The target is an ATP-cone domain-containing protein from Thermofilaceae, possibly just one domain of it.

Target sequence: MSQRASRRTCPQGYFVNKVADIIARGARLEELQAVALEIVVSEVHLRGLLEVSAEEGMREDVESFLEEIDRAKKMIYRAYRVFVSEAKRTRVVRWR

Starting antibody Fv, numbered sequentially along each chain: VH: EVQLQQSGAELVKAGASVKLSCPASGLTLTNYLMHWVKQRPEQGLEWIGRIRPRTGETKFDPKFQGKATITADTSSNTAYLQLSSLTSEDTAVYYCARDDSRSRTYWGQGTTLTVSS VL: DIQMTQSSSSFSVSLGDRVTITCKATEDVLLFLAWYQQKPGSAPRLLISGTSILQTGVPSRFSGSGSGKDYTLSITSLQTEDVATYYCQQYLNLPYTFGGGTKLEIK

A model of the two together, with the target as the first chain:
């Protein structure tokens, strides 16, 4: 039986679900920054796997995870924009 | 080993169209996203867009919507950039690049396009 | 669109110097920041992604740091082969955008 270890390095839905959970709990800036760091590191790893894998199934899995990463990045960006916008309205900016 | 051997320099009249080619060797296009980048000395690097060759799906900078068309031919292992209604602003070096993998990045050597009046 | 600004277009430097190149974004790019090196007549070469992750084959004298809107590329003990133009790029949100570049010149 062929080993599928390379497929297990990229859990399906992990980043999108993690970002969605952070947003549902009322995203804090440090949580968004922490998941962004995880994505940055994981993206490098995933692209490295593309360079070494010849198997079609593994390449498809990695592409799917990178597409999920792109979706998660969009979610983070939108959540961050809302956070910054709300912070500006409630911060002392209107005082200074 | 991996090469993106872009087509040679082009001299084209304003108002015409041009199609620049990016044949790949040492890699199969369907495995990667392919990007196009424009470079002018005073404007620096500008991301034009990208294509997923396996599906034909593209994304563009809105500035290049209507100007640029990106295609790929998997049978010839070649990506293409077509520029329409050329003006002097289109005079630039155009690079194709395999998806800027953080561990390995492969760029073509660039194609110089000169648009004459 | 997120715009990237490199305030210095060029630096005159000496071999062995520590050089710091800065890049500022109009919005927080959340560490999705890359640095490219380009030598005359050549395509850009990716040096750093994720703010600080050095690409394979890039000398350890290169490093990146930053957060929020402000990012830096540092070169310790500058070598002759480091004479080039350096570009930052954000890749958080489409369209991806580059800084205007910073050229290093040996004085």
């Amino acid at each position: 039986m062929s080993q599928r270890a390379s497929r297990r390095t990229c859990p399906q839905g992990y980043f999108v679900n993690k970002v969605a959970d952070i947003i549902a709990r009322g995203a804090r800036l440090e949580e968004l920054q922490a998941v962004a760091l995880e994505i940055v590191v994981s993206e490098v790893h995933l692209r490295g796997l593309l360079e070494v894998s010849a198997e079609e199934g593994m390449r498809e899995d990695v592409e799917s995870f990178l597409e999920e990463i792109d979706r998660a990045k969009k979610m983070i960006y939108r959540a961050y924009r809302v956070f910054v916008s709300e912070a500006k309205r409630t911060r002392v900016v209107r005082w200074r | 080993e991996v090469q993106l051997q872009q087509s040679g320099a082009e001299l084209v009249k304003a108002g015409a169209s041009v199609k620049l080619s990016c044949p790949a060797s040492g890699l199969t296009l369907t495995n990667y996203l392919m990007h196009w980048v424009k470079q002018r000395p005073e404007q620096g690097l500008e991301w034009i867009g990208r294509i997923r060759p396996r599906t034909g799906e593209t994304k563009f900078d809105p500035k290049f919507q209507g100007k640029a068309t990106i295609t790929a031919d998997t049978s010839s292992n070649t990506a293409y950039l077509q520029l329409s209604s050329l003006t002097s602003e289109d005079t630039a070096v155009y690079y194709c690049a395999r998806d800027d993998s953080r561990s390995r990045t492969y760029w073509g050597q660039g194609t110089t396009l000169t648009v004459s009046s | 669109d997120i715009q990237m600004t490199q305030s210095s277009s060029s630096f005159s430097v000496s071999l062995g110097d520590r050089v710091t190149i800065t890049c500022k974004a109009t919005e927080d790019v959340l560490l999705f920041l890359a640095w490219y090196q380009q030598k005359p007549g050549s395509a850009p070469r990716l040096l750093i992604s994720g703010t600080s992750i050095l690409q394979t084959g890039v000398p350890s004298r290169f490093s990146g740091s930053g957060s929020g809107k402000d990012y830096t590329l540092s070169i310790t003990s500058l070598q002759t082969e480091d004479v080039a133009t350096y570009y930052c790029q954000q890749y958080l949100n489409l369209p991806y955008t580059f800084g205007g570049g910073t050229k290093l010149e040996i004085k």

All structures and binding effects here are computed estimates, untested by experiment.

Light-chain p.Leu30Val + p.Phe32Gln + p.Asn93Tyr is predicted to weaken binding greatly. In the starting design, Leu30 rests on target Tyr80, Asn93 on target Tyr77, and Phe32 on target Ala36, Ile39, Val40 and Lys73. The variant has no reliable pose. Polar glutamine may suit that mostly nonpolar patch poorly, but the substitutions cannot be separated.

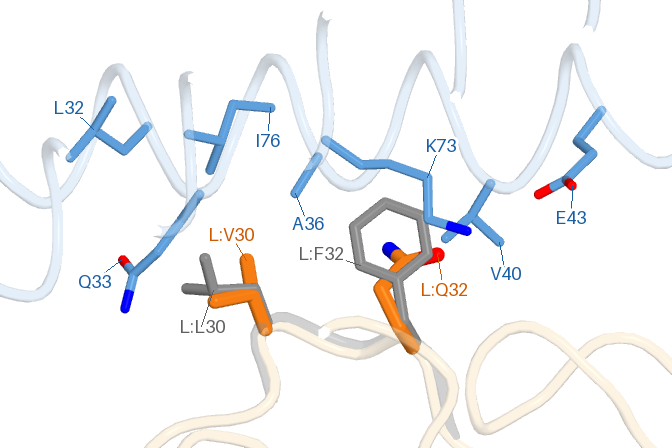
Light-chain p.Phe32Gln and p.Leu30Val on the earlier pose near target Ala36, Val40 and Lys73, with old side chains gray, new ones orange and target residues blue. The close-ups each come from a single predicted structure, whose polar contacts are dashed; the text goes by what most predictions agree on, which may be fewer bonds.

Heavy-chain p.Asn31Ser with light-chain p.Phe32Ser + p.Tyr91His seems to hurt modeled binding. Ser31 keeps the hydrogen bond to target Arg59, and His91 keeps the backbone hydrogen bond to target Lys73. Little Ser32 only grazes target Val40 and Lys73, so the missing ring is the likeliest cause.

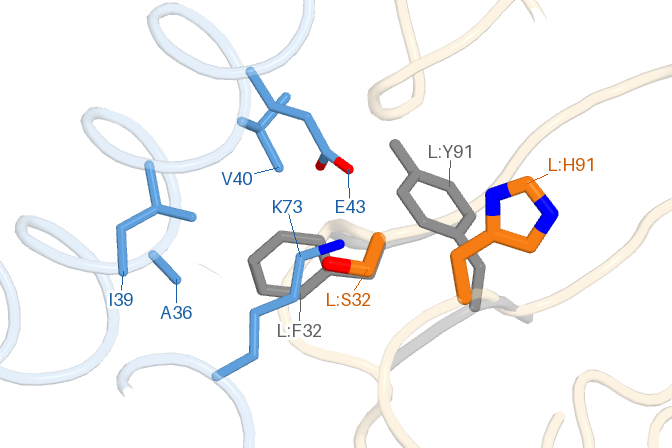
Light-chain p.Phe32Ser and p.Tyr91His beside target Ile39, Val40 and Lys73.

The computed verdict on light-chain p.Leu92Tyr is sharply reduced binding. Leu92 lies against target Tyr77, whereas tyrosine leaves the complex without a dependable pose. Perhaps the site cannot accommodate a ring with a polar tip.

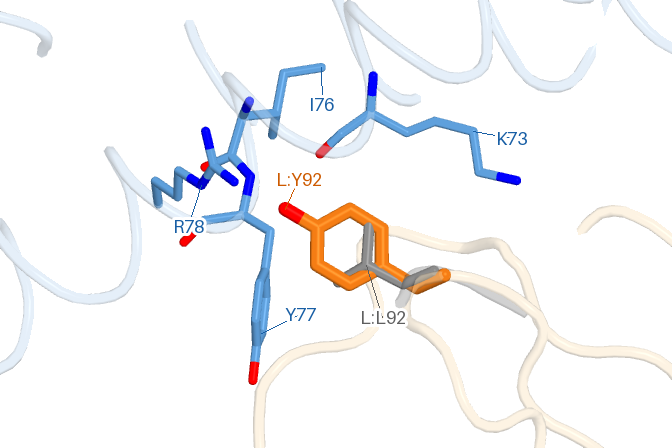
Light-chain p.Leu92Tyr on the earlier pose, near target Lys73, Ile76 and Tyr77.

Light-chain p.Leu30Arg + p.Ser49Gly + p.Tyr91Leu is expected to weaken binding severely. Originally Leu30 meets target Tyr80, framework Ser49 brushes target Val44, and the Tyr91 backbone bonds to target Lys73. Placement now becomes uncertain. A charge replacing nonpolar Leu30 is one suspect, though the other substitutions could contribute.

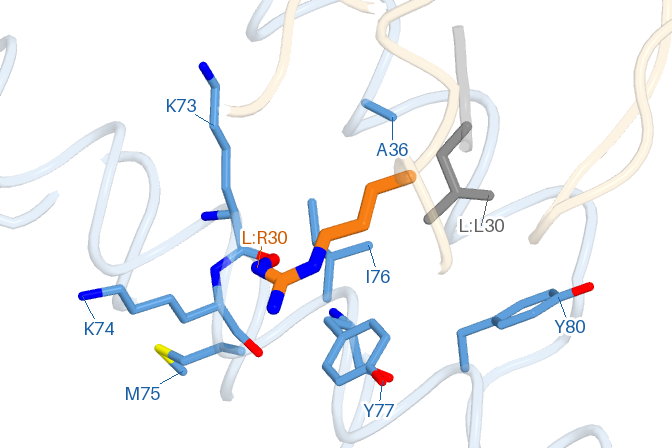
Light-chain p.Leu30Arg with target Ala36, Ile76, Tyr77 and Tyr80.

Heavy-chain p.Arg102Met with light-chain p.Ile53Val + p.Tyr96Arg appears to hurt predicted binding badly. Arg102 sits on target Val44, Ile53 covers target Val40, Val41 and Val44, and Tyr96 skims target Lys73. Arginine at 96 might repel that lysine, but no trustworthy pose emerges to check this.

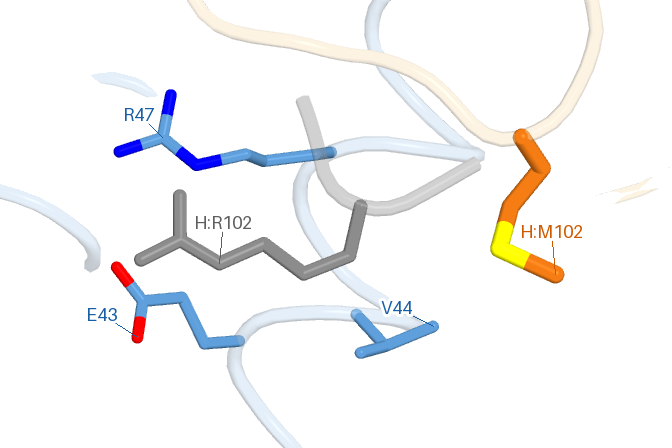
Heavy-chain p.Arg102Met on the earlier pose, near target Glu43, Val44 and Arg47.

For light-chain p.Leu92Asn, the prediction is much poorer binding. Leucine's contact with target Tyr77 again gives way to an unsettled pose. Asparagine is about leucine's size, which suggests that polarity is the problem here.

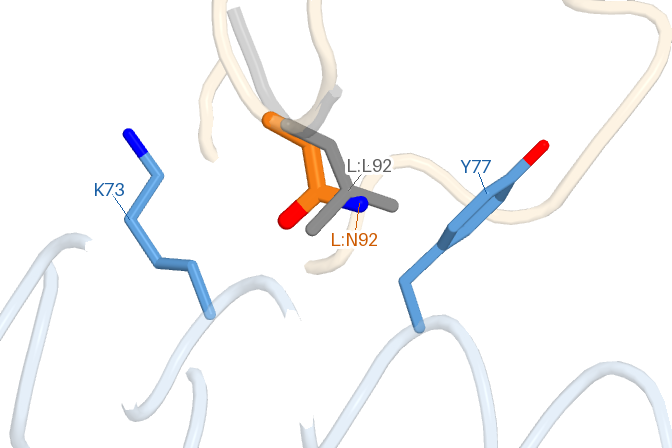
Light-chain p.Leu92Asn on the earlier pose, beside target Lys73 and Tyr77.

Light-chain p.Ile53Trp weakens modeled binding. Isoleucine spans target Val40, Val41 and Val44, while tryptophan keeps only Val44, probably because its broad double ring fits these valines less well. A new hydrogen bond from heavy-chain Tyr32 to target Arg59 does not compensate.

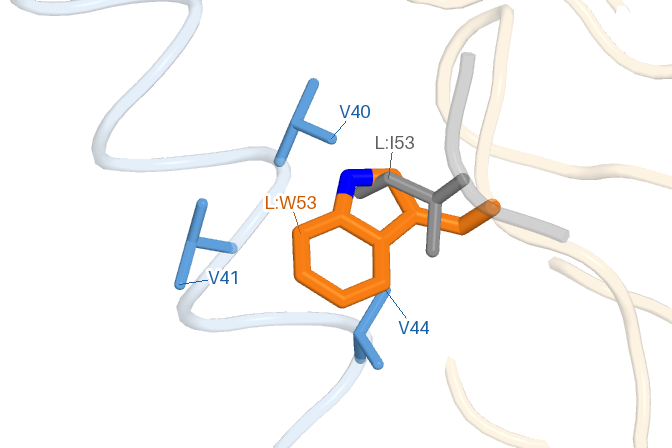
Light-chain p.Ile53Trp beside target Val40, Val41 and Val44.

Light-chain p.Leu31Phe seems to help predicted binding. Phenylalanine retains leucine's contact with target Leu37 and also reaches target Gln33. The wider nonpolar face apparently outweighs a lost hydrogen bond between light-chain Asp28 and target Tyr80. This becomes the working design.

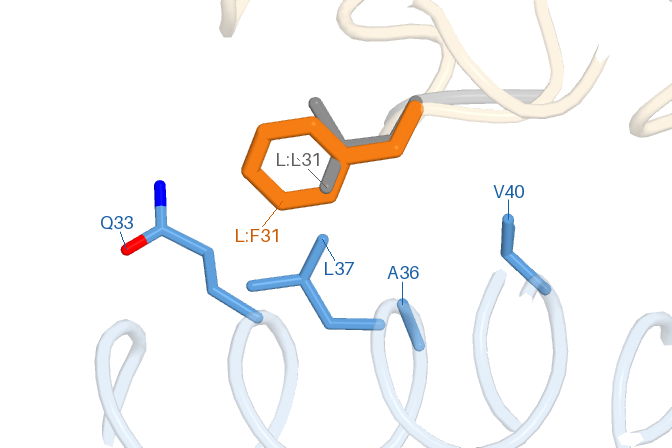
Light-chain p.Leu31Phe beside target Gln33 and Leu37.

The modeled verdict on heavy-chain p.Ser101Pro with light-chain p.Asn93Arg + p.Tyr96Ala is greatly reduced binding. Proline gives up serine's hydrogen bond to target Glu51 and leans on target Arg47 and Leu50. Arg93 still meets target Tyr77, but Ala96 loses the faint touch on target Lys73. Heavy-chain Asp100 also ends up near target Glu51, so a distorted loop and charge repulsion may both contribute.

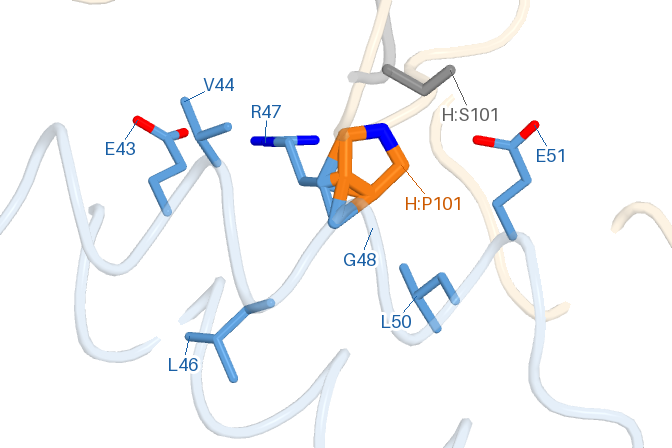
Heavy-chain p.Ser101Pro among target Arg47, Leu50 and Glu51.

Light-chain p.Phe32Ile is predicted to weaken binding drastically. With the ring gone from target Ala36, Ile39, Val40 and Lys73, there is no convincing pose. Isoleucine is also hydrophobic, so the site probably needs phenylalanine's flat shape and reach.

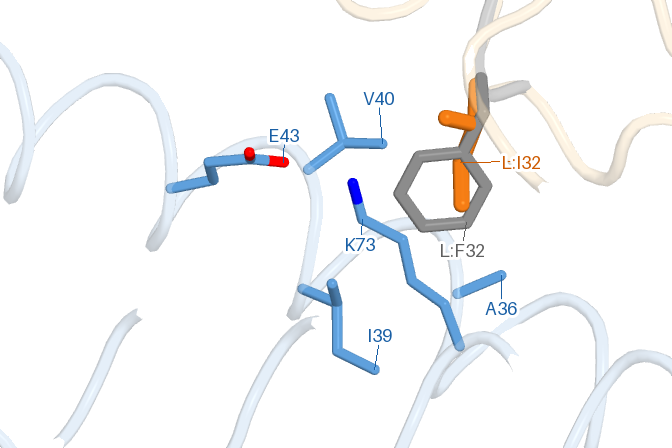
Light-chain p.Phe32Ile with target Ala36, Ile39, Val40 and Lys73.

Light-chain p.Leu30Phe looks like a large help to computed binding. In the working design, leucine only skims target Gln33, Ala36, Ile76 and Tyr80. Phenylalanine presses against them all and reaches target Leu29 and Leu32, apparently filling a largely hydrophobic pocket. Light-chain Asp28 gains a hydrogen bond to target Gln33, while light-chain Glu27 loses one to target Tyr77. The substitution is carried forward.

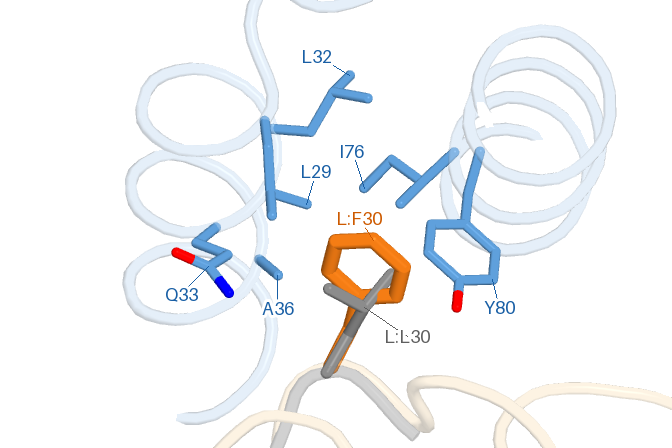
Light-chain p.Leu30Phe among target Leu29, Leu32, Gln33, Ala36, Ile76 and Tyr80.

The predicted verdict on heavy-chain p.Thr105Asp is essentially unchanged binding. Neither side chain makes lasting contact with the target, and a new backbone hydrogen bond from heavy-chain Asp99 to target Arg47 brings no clear benefit. Threonine stays.

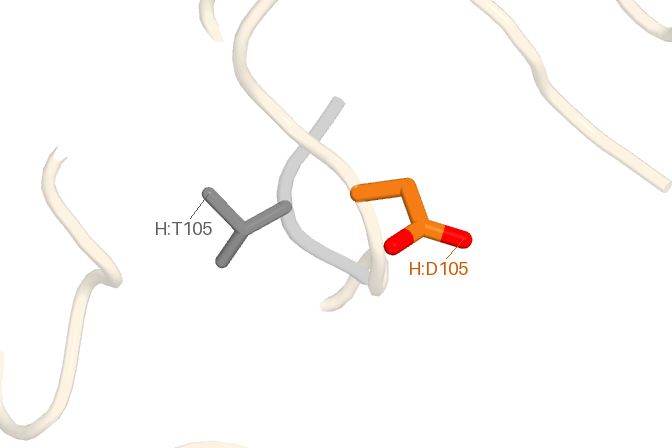
Heavy-chain p.Thr105Asp, with the old binder laid onto the new pose and no target residue close enough to draw.

Heavy-chain p.Ser101Ala with light-chain p.Ile53Phe + p.Asn93Ile leaves expected binding about as is. Ala101 adds contact with target Leu50, Phe53 with target Val40, and Ile93 with target Lys74. However, target Glu51 loses both its hydrogen bond from Ser101 and its salt bridge with heavy-chain Arg98. Gains and losses may cancel, and the set is not kept.

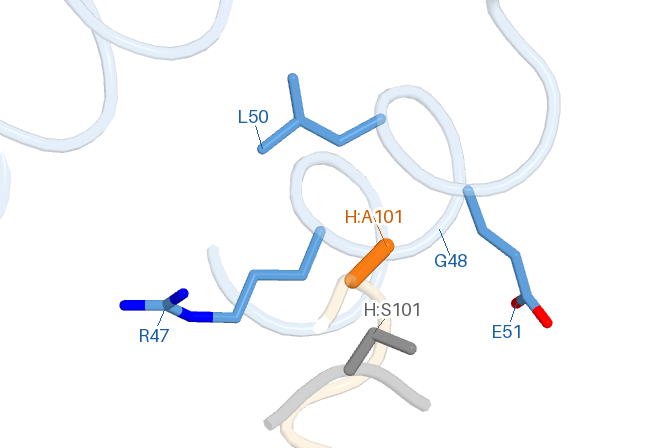
Heavy-chain p.Ser101Ala beside target Arg47, Leu50 and Glu51.

Heavy-chain p.Asp100Asn + p.Ser103Tyr with light-chain p.Asn93Ile appears to help modeled binding. Ser103 hardly reaches target Glu51, whereas tyrosine lies across it and target Gly48, where the lack of a side chain may leave room for a ring. Asn100 still grazes target Arg47 but removes a negative charge from a loop facing target Glu51. Ile93 stays on target Tyr77. None can be credited individually, and all three enter the working design.

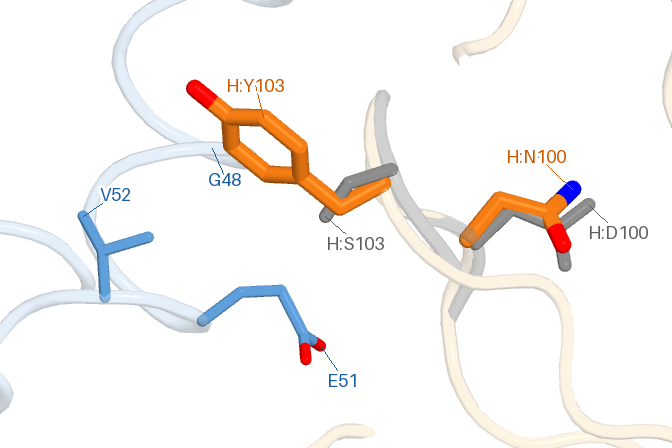
Heavy-chain p.Ser103Tyr and p.Asp100Asn near target Gly48, Glu51 and Val52.

For heavy-chain p.Arg54Ile, the computed result is roughly unchanged binding. The salt bridge to target Glu63 disappears, and isoleucine finds no steady partner. That bridge may be dispensable because heavy-chain Arg52 also pairs with this glutamate. The working design keeps Arg54.

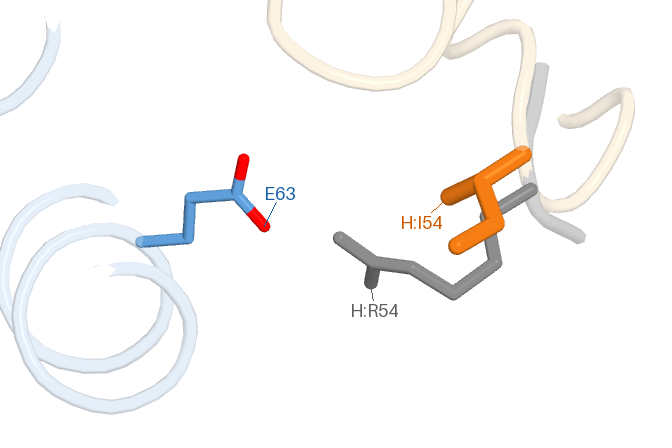
Heavy-chain p.Arg54Ile near target Glu63.

Heavy-chain p.Tyr32Val + p.Arg102Phe with light-chain p.Phe30Leu is predicted to weaken binding greatly. Val32 swaps slight contact with target Leu50 and Glu51 for slight contact with target Glu63, and Phe102 extends from target Val44 to His45 and Gly48. Leu30 withdraws from the pocket, keeping only target Tyr80. Since this reverses a large isolated gain, it probably explains much of the loss.

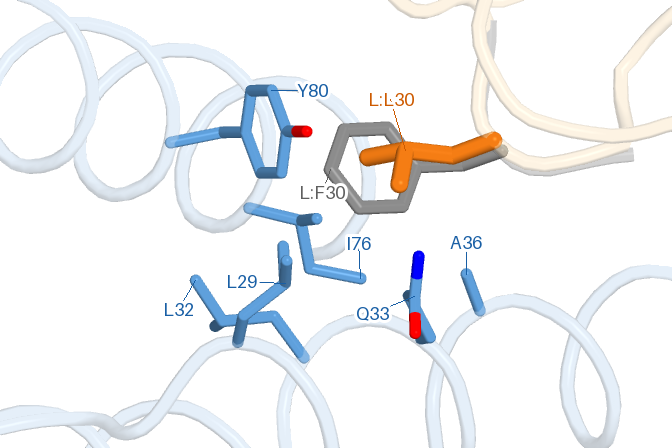
Light-chain p.Phe30Leu among target Leu29, Leu32, Gln33, Ala36, Ile76 and Tyr80.

Light-chain p.Leu92Phe seems to matter little for predicted binding. The ring keeps leucine's contacts with target Lys73 and Tyr77 and adds target Ile76, while light-chain Ile2 slips off Tyr77. Compared with tyrosine and asparagine, this suggests that staying nonpolar matters more than size, although those were tried in an earlier background. Leu92 stays.

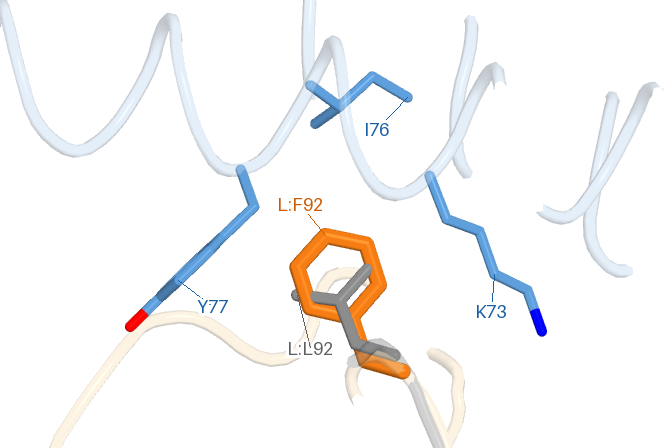
Light-chain p.Leu92Phe beside target Lys73, Ile76 and Tyr77.

The best design overall combines heavy-chain p.Asp100Asn + p.Ser103Tyr with light-chain p.Leu30Phe + p.Leu31Phe + p.Asn93Ile. It has a confidently modeled interface and is predicted to bind far better than the start.

Its sequence: VH: EVQLQQSGAELVKAGASVKLSCPASGLTLTNYLMHWVKQRPEQGLEWIGRIRPRTGETKFDPKFQGKATITADTSSNTAYLQLSSLTSEDTAVYYCARDNSRYRTYWGQGTTLTVSS VL: DIQMTQSSSSFSVSLGDRVTITCKATEDVFFFLAWYQQKPGSAPRLLISGTSILQTGVPSRFSGSGSGKDYTLSITSLQTEDVATYYCQQYLILPYTFGGGTKLEIK

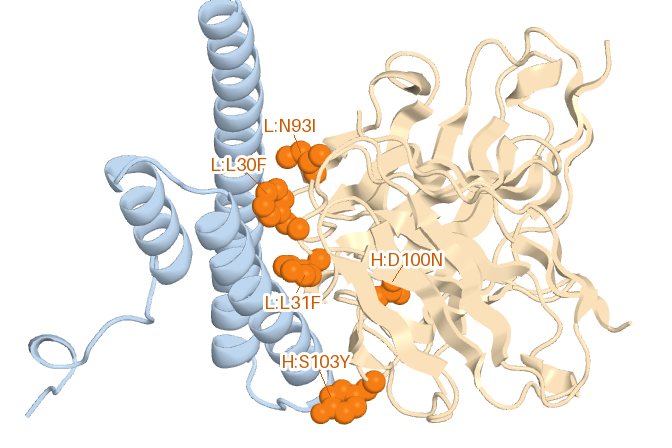
The whole final complex, with the target pale blue, the binder pale orange and side chains that differ from the start as orange spheres.

Above all, the predictions favor aromatic packing against this target's helices. Light-chain Phe30 fills the pocket between target Leu29, Leu32, Gln33, Ala36, Ile76 and Tyr80. Light-chain Phe31 covers target Gln33 and Leu37, and light-chain Phe32 covers target Ile39, Val40 and Lys73. Light-chain position 92 does best with leucine or phenylalanine against target Tyr77, and isoleucine suits light-chain 53 at target Val44.

The heavy chain supplies most of the charge pairing, with Arg50 to target Asp70, Arg52 to target Glu63 and Glu67, Arg98 to target Glu51, and Asp99 to target Arg47, though none of these was varied. Heavy-chain Ser101 and Tyr103 around target Glu51 look worth keeping, on evidence from combined substitutions only, while heavy-chain 54 and 105 tolerate the changes tried.

The models argue against shrinking the light-chain rings at 30 or 32, putting polar groups at light-chain 92, or placing tryptophan at light-chain 53.